The surface this nanobody covers combines a helical patch of leucines and tyrosines with loops that offer exposed backbone and a few charged side chains. It belongs to an SLBB domain-containing protein from Pseudomonadota. All structures and binding changes here are computed, not measured.

Target sequence: LGELRTMQVFVMGDAYKPGAYTVSALTTISQAIYYSGGFSESGALRDIQLKRGGQVIRKLDMYDLLLKGDASTDARLLPDDVVLIGSVRDTVSLDGEINRPAIYEVKPGETYKQVVQMAGG

Starting nanobody: EVQLVESGGGLVQPGGSLRLSCAASDYSFSRMLVGWYRQAPGKGREFVAAIDSHGDTEYADSVKGRFTISRDNSKNTVYLQMNSLRAEDTAVYYCAAWDLRGGIKTYWGQGTQVTVSS

Modelled complex:
Amino acid sequence: LGELRTMQVFVMGDAYKPGAYTVSALTTISQAIYYSGGFSESGALRDIQLKRGGQVIRKLDMYDLLLKGDASTDARLLPDDVVLIGSVRDTVSLDGEINRPAIYEVKPGETYKQVVQMAGG
Amino acid sequence: EVQLVESGGGLVQPGGSLRLSCAASDYSFSRMLVGWYRQAPGKGREFVAAIDSHGDTEYADSVKGRFTISRDNSKNTVYLQMNSLRAEDTAVYYCAAWDLRGGIKTYWGQGTQVTVSS
């Protein structure tokens, strides 16, 4: 197949490896977080926003997915979507976070393990 | 690999209390989301309570107000304080942990029996 069904999305905020990602057009919020390597030390598991055109269109709470198996708030991404992972509010004012955004590419058919290794982690 | 060991289960009368412990073999436990689940005979596994690395908690409605989850990272241990126990709390209680940095990995303990009976 000569065509690539990919798109660029952004995982930002307190993700493990924030940055731009080239992912499959079928990619969901939770998968994009997974590709980013997950959460930084200050990342808020319960404060994840999907932004599209500058607006918050959905909130995801990883407790629902991980603890309760509830994928109802997970959703497919569209080009240029931003998955914004918030900071734990009790420590936000004191955190000296190292944030190194980078562009990470997830090619069609690329394995999860390769994506994690490319994300540093 | 991370190994989780539950303890503190036993037989208790209705209205009594128990404290369960989930101890881990690896210092990475302090960064993990940790949860308690329970399974009564003939039933599916049910979420009970969870606590993340920053102390943010969640409880099932059936235990809210009676159970308290906490953690002591210096001891690599998560606790479930169970007060006002009822017969329907009888179950095997399991500890689970999720490492969410650099991938997502899940670990389960072997379970500890809690029996609430007069």
């Amino acid at each position: 197949l000569g065509e690539l069904r990919t798109m660029q999305v952004f995982v930002m905020g307190d993700a493990y490896k924030p940055g731009a990602y080239t992912v499959s057009a079928l990619t969901t919020i939770s998968q994009a977080i997974y590709y980013s390597g997950g959460f930084s030390e200050s990342g808020a598991l319960r404060d994840i926003q999907l932004k599209r055109g500058g607006q918050v269109i959905r909130k995801l709470d990883m407790y629902d997915l991980l603890l309760k198996g509830d994928a109802s708030t997970d959703a497919r991404l569209l080009p240029d979507d931003v998955v914004l992972i918030g900071s734990v509010r009790d420590t936000v004012s004191l955190d000296g976070e190292i944030n190194r955004p980078a562009i990470y590419e997830v090619k069609p058919g690329e394995t999860y393990k390769q994506v994690v290794q490319m994300a540093g982690g | 690999e991370v190994q989780l060991v539950e303890s503190g289960g036993g037989l208790v009368q209705p209205g009594g209390s128990l404290r369960l412990s989930c101890a881990a073999s690896d210092y990475s436990f302090s960064r993990m989301l940790v949860g308690w689940y329970r399974q009564a005979p003939g039933k599916g596994r049910e979420f009970v309570a969870a606590i993340d690395s920053h102390g943010d908690t969640e409880y099932a409605d059936s235990v809210k107000g009676r159970f308290t989850i906490s953690r002591d990272n210096s001891k690599n241990t998560v606790y479930l304080q169970m007060n006002s126990l009822r017969a329907e709390d009888t179950a095997v209680y399991y500890c689970a942990a999720w490492d969410l940095r650099g991938g997502i990995k899940t670990y389960w303990g072997q379970g500890t029996q809690v029996t609430v009976s007069s």

Numbering is sequential along each chain, not by an antibody scheme. Initially, binder Leu33, Tyr37, Phe47 and Ala50 gather around target Leu67, while binder Glu58 forms salt bridges with target Arg46 and Lys68. The binder's CDR3 loop runs alongside target Gly37 to Phe39. Each round alters the working design, the best so far.

## Round 1

Q: With threonine 57 to glycine and glycine 102 to leucine, does the nanobody bind more tightly or more loosely?

A: Far more loosely, in the prediction, so both are dropped. Binder Thr57 only grazes target Arg46, whereas binder Gly102 hydrogen-bonds to target Gly37, backbone to backbone. The variant has no reliable placement. Leucine may crowd that pairing, though either substitution could be responsible.

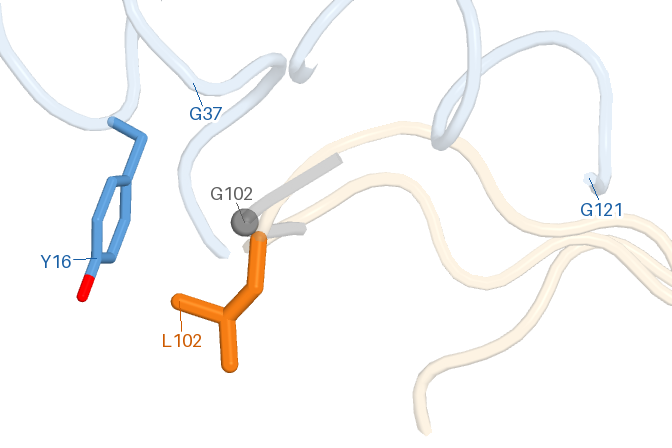
Glycine 102 to leucine, with the old residue gray, the new one orange, and target Tyr16, Gly37 and Gly121 blue. These views use one predicted model apiece and draw its polar contacts as dashes; some don't hold up in repeat predictions, and the text doesn't count them.

## Round 2

Q: What do threonine 57 to phenylalanine and tryptophan 98 to isoleucine do to the interaction?

A: They are predicted to tighten it, and both enter the working design. Binder Phe57 brushes target Arg46 and Tyr63, while Ile98 in CDR3 keeps target Leu66 but gives up Leu67. The binder shifts: its Asp52 meets target Tyr63, its Arg101 meets target Glu41, and its Leu100 leaves target Leu66. This reseating may explain the gain, which neither substitution can claim alone.

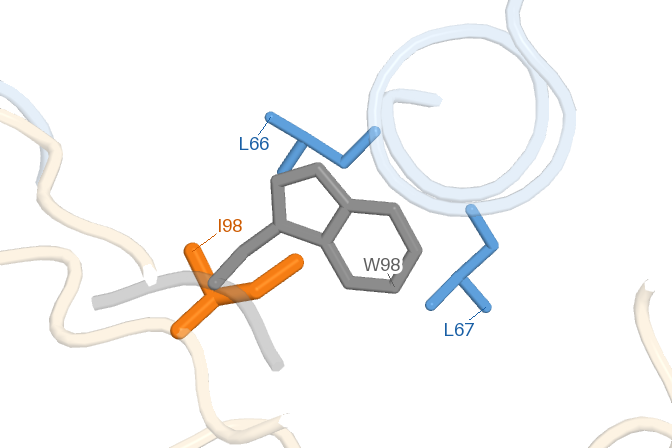
Tryptophan 98 to isoleucine, beside target Leu66 and Leu67.

## Round 3

Q: How would you characterise the effect of serine 53 to threonine with phenylalanine 57 to valine?

A: Very unfavourable: predicted binding suffers greatly, and neither is kept. In CDR2, Thr53 gains a faint touch on target Glu41, but Val57 has no lasting contact. As the binder moves, its Asp52 trades one hydrogen bond to target Tyr63 for another involving backbone, and its Arg101 loses target Phe39 and Ser40. The damage may therefore be indirect.

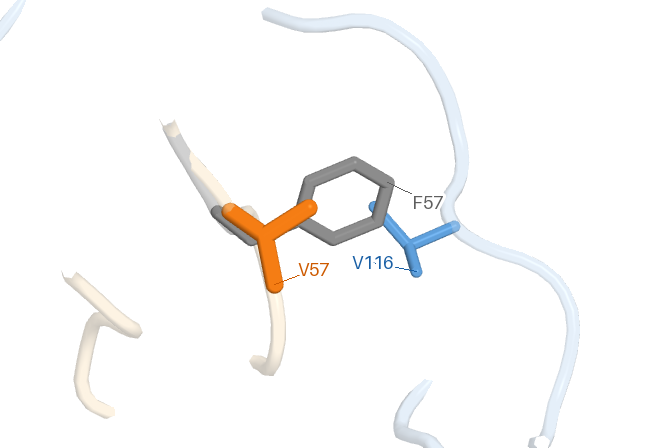
Phenylalanine 57 to valine, with target Val116 and the old binder laid onto the new pose.

## Round 4

Q: Which binds more tightly, the isoleucine 104 to aspartate variant or the working design?

A: The working design, by a wide predicted margin, so it stays. Ile104 in CDR3 rests against target Tyr34 and Gly38; with aspartate, no dependable complex emerges. Burying a charge where a hydrocarbon meets an aromatic ring is probably costly.

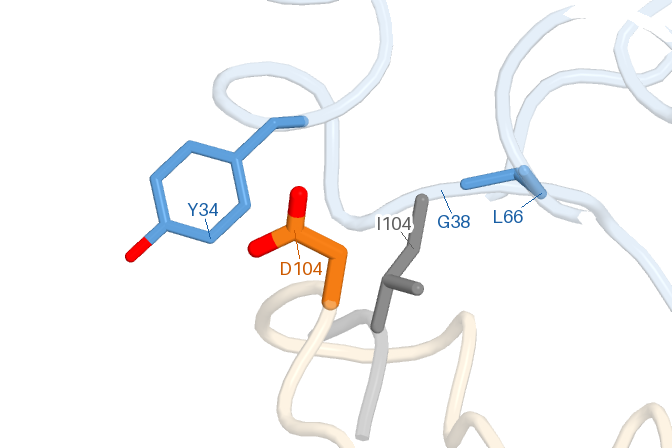
Isoleucine 104 to aspartate, near target Tyr34, Gly38 and Leu66.

## Round 5

Q: Do aspartate 52 to tyrosine and arginine 101 to leucine favour binding or disfavour it?

A: They strongly disfavour it in the model and are discarded. Binder Asp52 hydrogen-bonds to target Tyr63. Binder Arg101 lies across target Tyr16, Phe39, Ser40 and Glu41, forming a salt bridge with the last. The variant cannot be placed with confidence, perhaps because both polar links are disturbed.

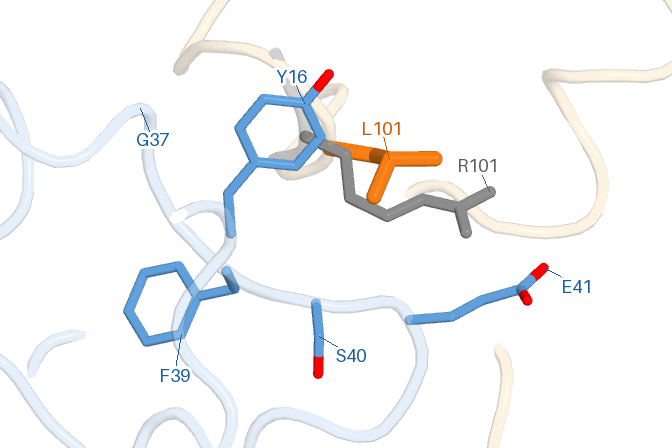
Arginine 101 to leucine, with target Tyr16, Phe39, Ser40 and Glu41.

## Round 6

Q: Is binding tighter or looser with leucine 100 to glycine and isoleucine 104 to histidine?

A: Much looser, as computed, and neither carries forward. Binder Leu100 nestles against target Phe39 and Leu45, and binder Ile104 against target Tyr34 and Gly38. The variant's position is uncertain, but removing one nonpolar side chain and making another more polar plausibly unmoors CDR3.

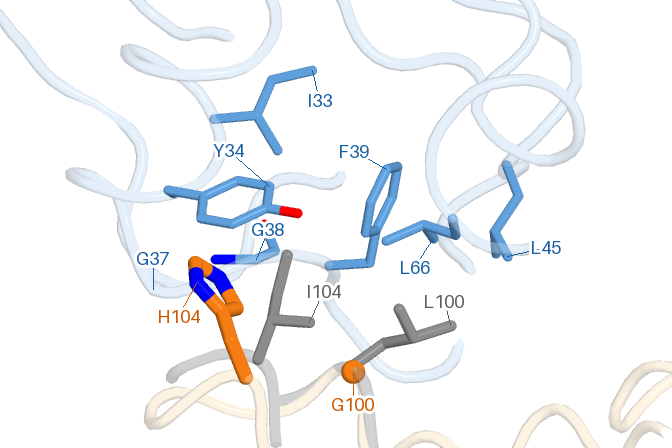
Leucine 100 to glycine and isoleucine 104 to histidine, laid onto the earlier pose near target Tyr34, Gly38, Phe39 and Leu45.

## Round 7

Q: What does glycine 103 to arginine do to the interaction?

A: It loosens the modelled interaction sharply, so glycine remains. Binder Gly103 shares a backbone hydrogen bond with target Gly37, whereas arginine finds no steady partner. Binder Leu100 also loses its packing against target Phe39, and binder Ile104 against target Gly38. A long side chain seems to disrupt this close approach.

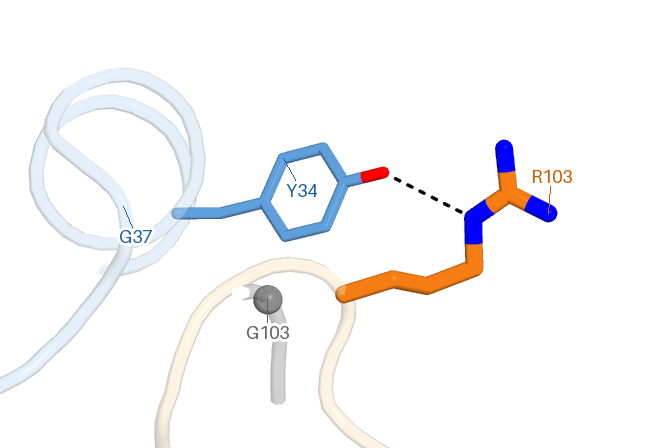
Glycine 103 to arginine, beside target Tyr34 and Gly37.

## Round 8

Q: What is the effect of arginine 101 to tyrosine on binding?

A: Highly unfavourable by prediction, and it is set aside. The ring still touches target Tyr16, Ser40 and Glu41, but loses Phe39 and the Glu41 salt bridge. The binder shifts, bringing its Ile98 against target Met118. In this setting, the new packing apparently fails to repay the losses.

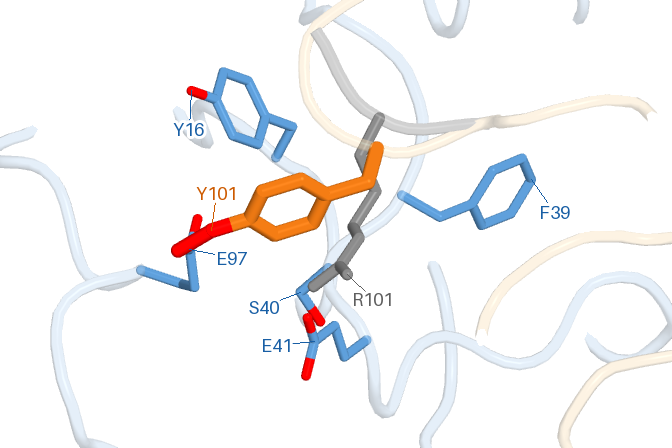
Arginine 101 to tyrosine near target Tyr16, Phe39, Ser40 and Glu41, with the old binder laid onto the new pose.

## Round 9

Q: Between the arginine 101 to phenylalanine variant and the working design, which binds more tightly?

A: The working design is predicted to, and it stands. Like tyrosine, phenylalanine keeps target Tyr16, Ser40 and Glu41 without Phe39 or the salt bridge. Binder Ile104 also slips off target Gly38. The contacts do not explain why this costs less than tyrosine.

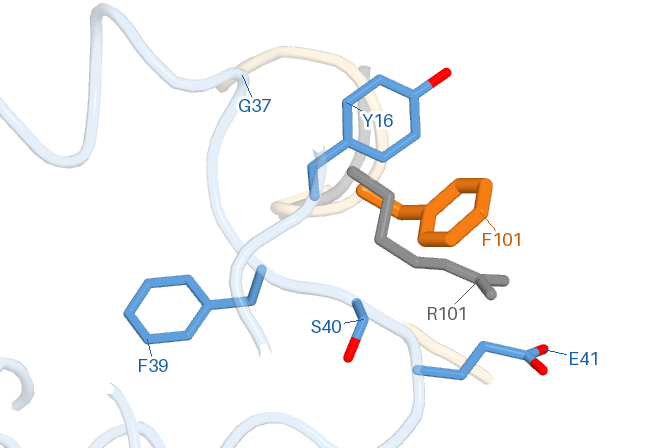
Arginine 101 to phenylalanine, with target Tyr16, Phe39, Ser40 and Glu41.

## Round 10

Q: Does pairing phenylalanine 57 to tryptophan with leucine 100 to arginine favour binding or disfavour it?

A: It heavily disfavours predicted binding, and the pair is dropped. No trustworthy arrangement appears. Binder Phe57 only skims the target, but arginine at binder position 100 would bring charge against nonpolar target Phe39 and Leu45. That is a plausible cause, although the bulkier tryptophan may contribute.

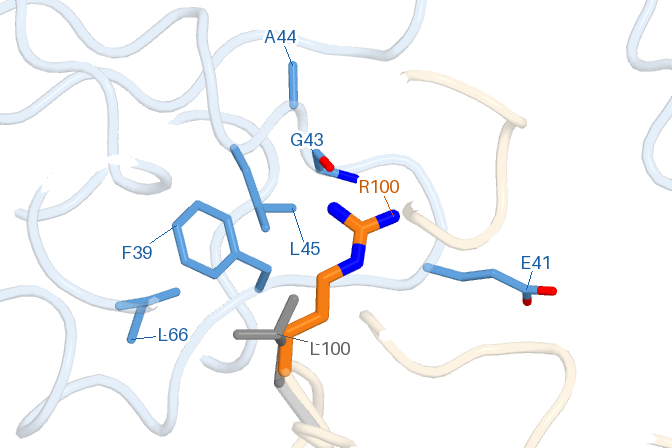
Leucine 100 to arginine, laid onto the earlier pose near target Phe39, Glu41, Leu45 and Leu66.

## Round 11

Q: Does isoleucine 98 to leucine make the nanobody bind more tightly or more loosely?

A: More loosely, the model suggests, so isoleucine stays. Leucine keeps target Leu66 and adds Met118, but the binder moves and its Arg101 loses target Phe39 and Ser40. Relocating a side-chain branch may be enough to unsettle the loop further along.

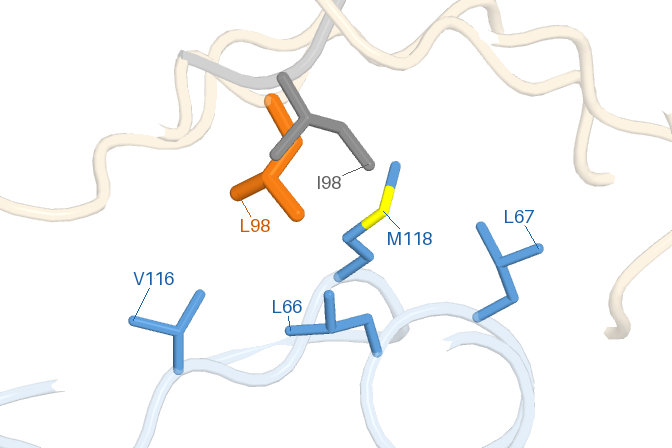
Isoleucine 98 to leucine, among target Leu66, Leu67, Val116 and Met118.

## Round 12

Q: What does histidine 54 to serine do to the interaction?

A: It is expected to loosen it, and histidine is retained. His54 in CDR2 hydrogen-bonds to the backbone of target Glu41 and leans on target Val88. Serine holds neither contact, probably because it is too short to reach.

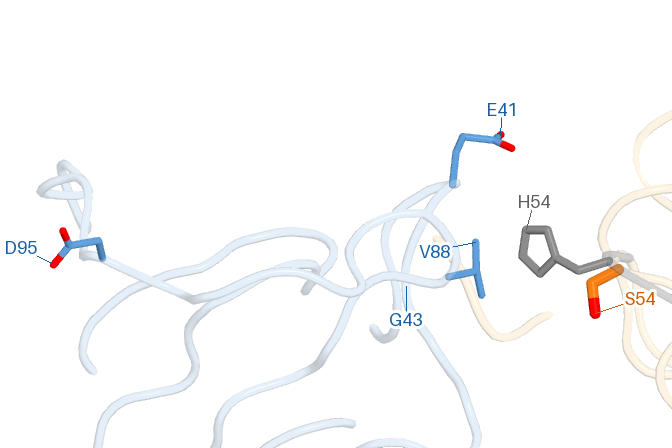
Histidine 54 to serine, near target Glu41, Gly43 and Val88.

## Round 13

Q: How would you characterise the effect of leucine 100 to valine?

A: Favourable: predicted binding improves, and valine joins the working design. Like leucine, it forms a backbone hydrogen bond with target Phe39 and sits against target Phe39 and Leu45. These unchanged partners do not explain the gain, though the binder shifts and a shorter nonpolar side chain may fit more comfortably.

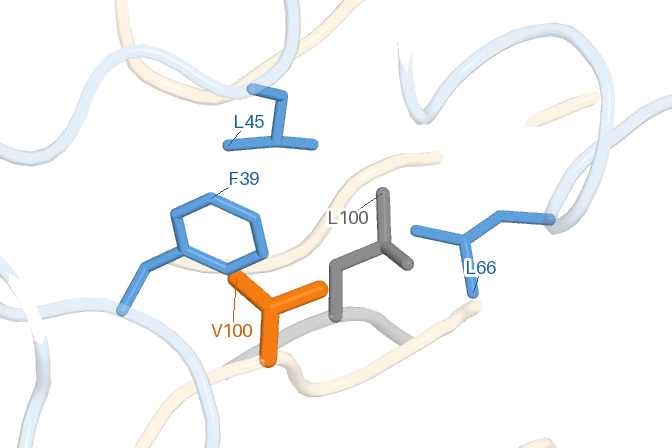
Leucine 100 to valine, beside target Phe39, Leu45 and Leu66.

## Round 14

Q: Which binds more tightly, the working design or a variant with aspartate 99 to arginine and arginine 101 to tryptophan?

A: The variant, by prediction, so both substitutions carry forward. Binder position 99 has no stable target contact before or after. Binder Trp101 keeps target Tyr16 but releases Ser40 and Glu41, and binder Arg31 now reaches that glutamate.

Arginine is thus not indispensable at 101. Tryptophan's broad ring may suit target Tyr16, or binder Arg99 may reshape the loop; their effects cannot be separated.

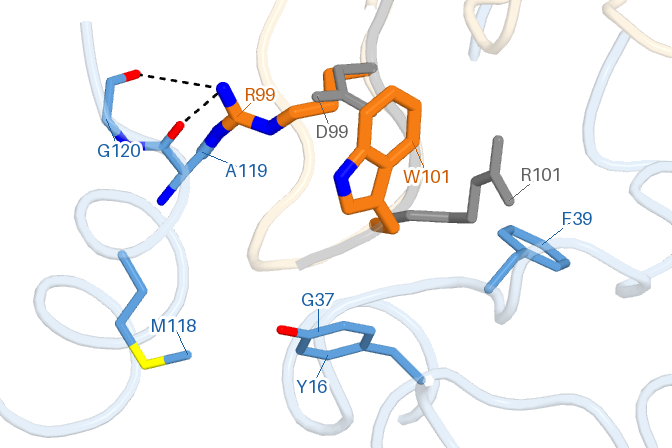
Aspartate 99 to arginine and arginine 101 to tryptophan near target Tyr16, Gly37 and Phe39, with the old binder laid onto the new pose.

## Round 15

Q: Does tyrosine 107 to phenylalanine favour binding or disfavour it?

A: Neither, it seems: predicted binding is about the same, and tyrosine stays. Although the binder shifts, neither ring at this CDR3 position engages the target steadily, so the hydroxyl probably matters little.

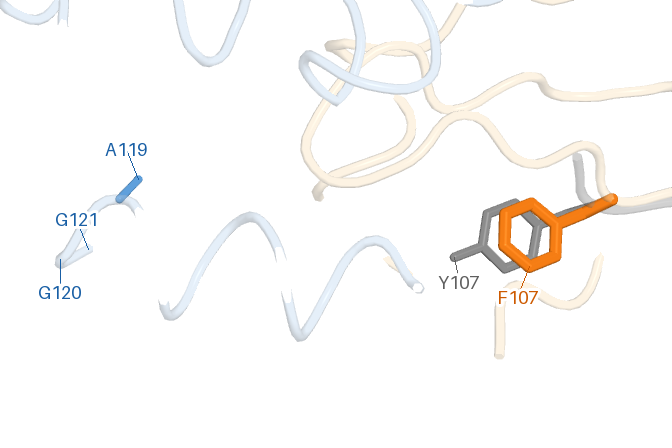
Tyrosine 107 to phenylalanine, with target Ala119, Gly120 and Gly121.

## Round 16

Q: With histidine 54 to phenylalanine and isoleucine 104 to histidine, is binding tighter or looser?

A: Far looser, as modelled, and both are discarded. Binder Phe54 touches target Ser42 and Val88, but its ring cannot hydrogen-bond to target Glu41. Binder His104 keeps target Tyr34 and loses Gly38. Either loss could matter, in line with rounds 4 and 12.

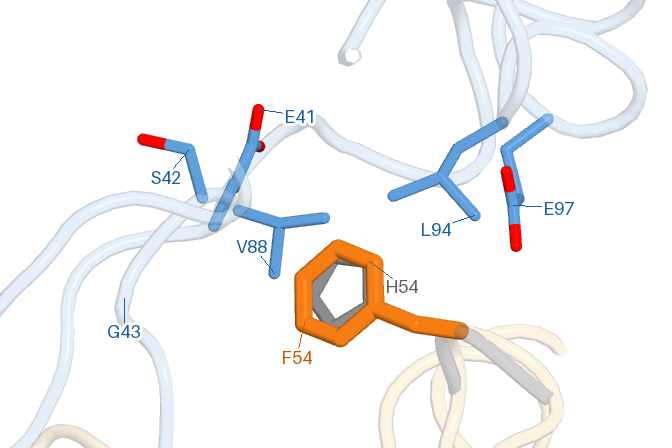
Histidine 54 to phenylalanine near target Glu41, Ser42 and Val88, with the old binder laid onto the new pose.

## Round 17

Q: What do arginine 99 to serine and glycine 102 to serine do to the interaction?

A: They loosen it in the prediction, so neither is adopted. Binder position 99 still lacks a steady partner, while binder Ser102 preserves the backbone bond to target Gly37 and adds contact with target Tyr16. The contacts leave the decline unexplained; the loop may prefer glycine's flexibility, arginine's charge, or both.

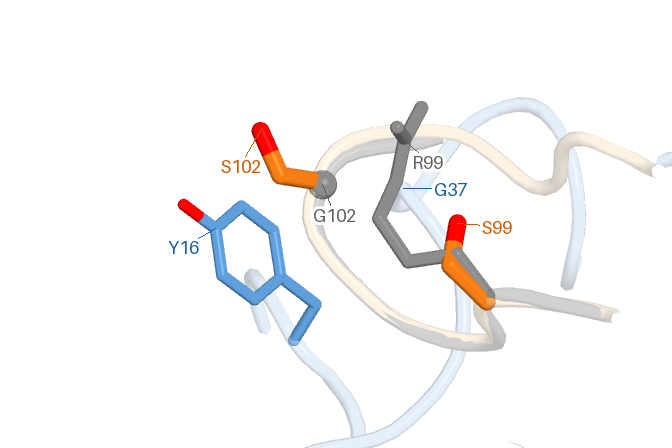
Arginine 99 to serine and glycine 102 to serine near target Tyr16 and Gly37, with the old binder laid onto the new pose.

## What the predictions favour

The best design comes from round 14 and is predicted to bind far better than the start. It carries threonine 57 to phenylalanine, tryptophan 98 to isoleucine, aspartate 99 to arginine, leucine 100 to valine and arginine 101 to tryptophan.

Final nanobody: EVQLVESGGGLVQPGGSLRLSCAASDYSFSRMLVGWYRQAPGKGREFVAAIDSHGDFEYADSVKGRFTISRDNSKNTVYLQMNSLRAEDTAVYYCAAIRVWGGIKTYWGQGTQVTVSS

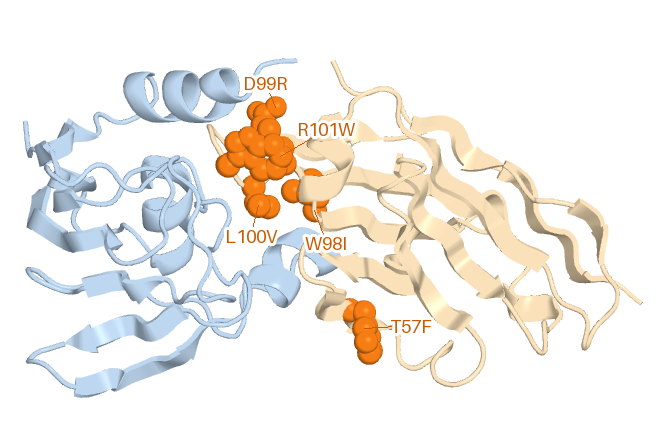
The final complex, with the target pale blue, the binder pale orange and side chains that differ from the start as orange spheres.

In this confidently modelled interface, binder Leu33, Tyr37, Phe47 and Ala50 surround target Leu67, and binder Glu58 pairs with target Arg46 and Lys68, though no round tests these positions. Binder Asp52 hydrogen-bonds to target Tyr63, and binder Phe57 makes a backbone hydrogen bond with target Arg46.

The predictions favour a CDR3 that lies backbone to backbone with target Gly37 and Phe39, with glycines at binder positions 102 and 103. Around them, they favour branched nonpolar binder residues: Ile98 on target Leu66, Val100 on target Phe39 and Leu45, and Ile104 on target Tyr34 and Gly38. Binder position 54 appears to need histidine's combination of reach and hydrogen bonding. The binder's Phe57 is supported only together with Ile98, and its Trp101 only together with Arg99.

On the binder, the predictions argue against aspartate at 104, arginine at 103, serine at 54, leucine at 98, and tyrosine or phenylalanine as a lone substitution at 101. Less directly, paired substitutions warn against bulk at 102, histidine at 104, and either a charge or no side chain at 100.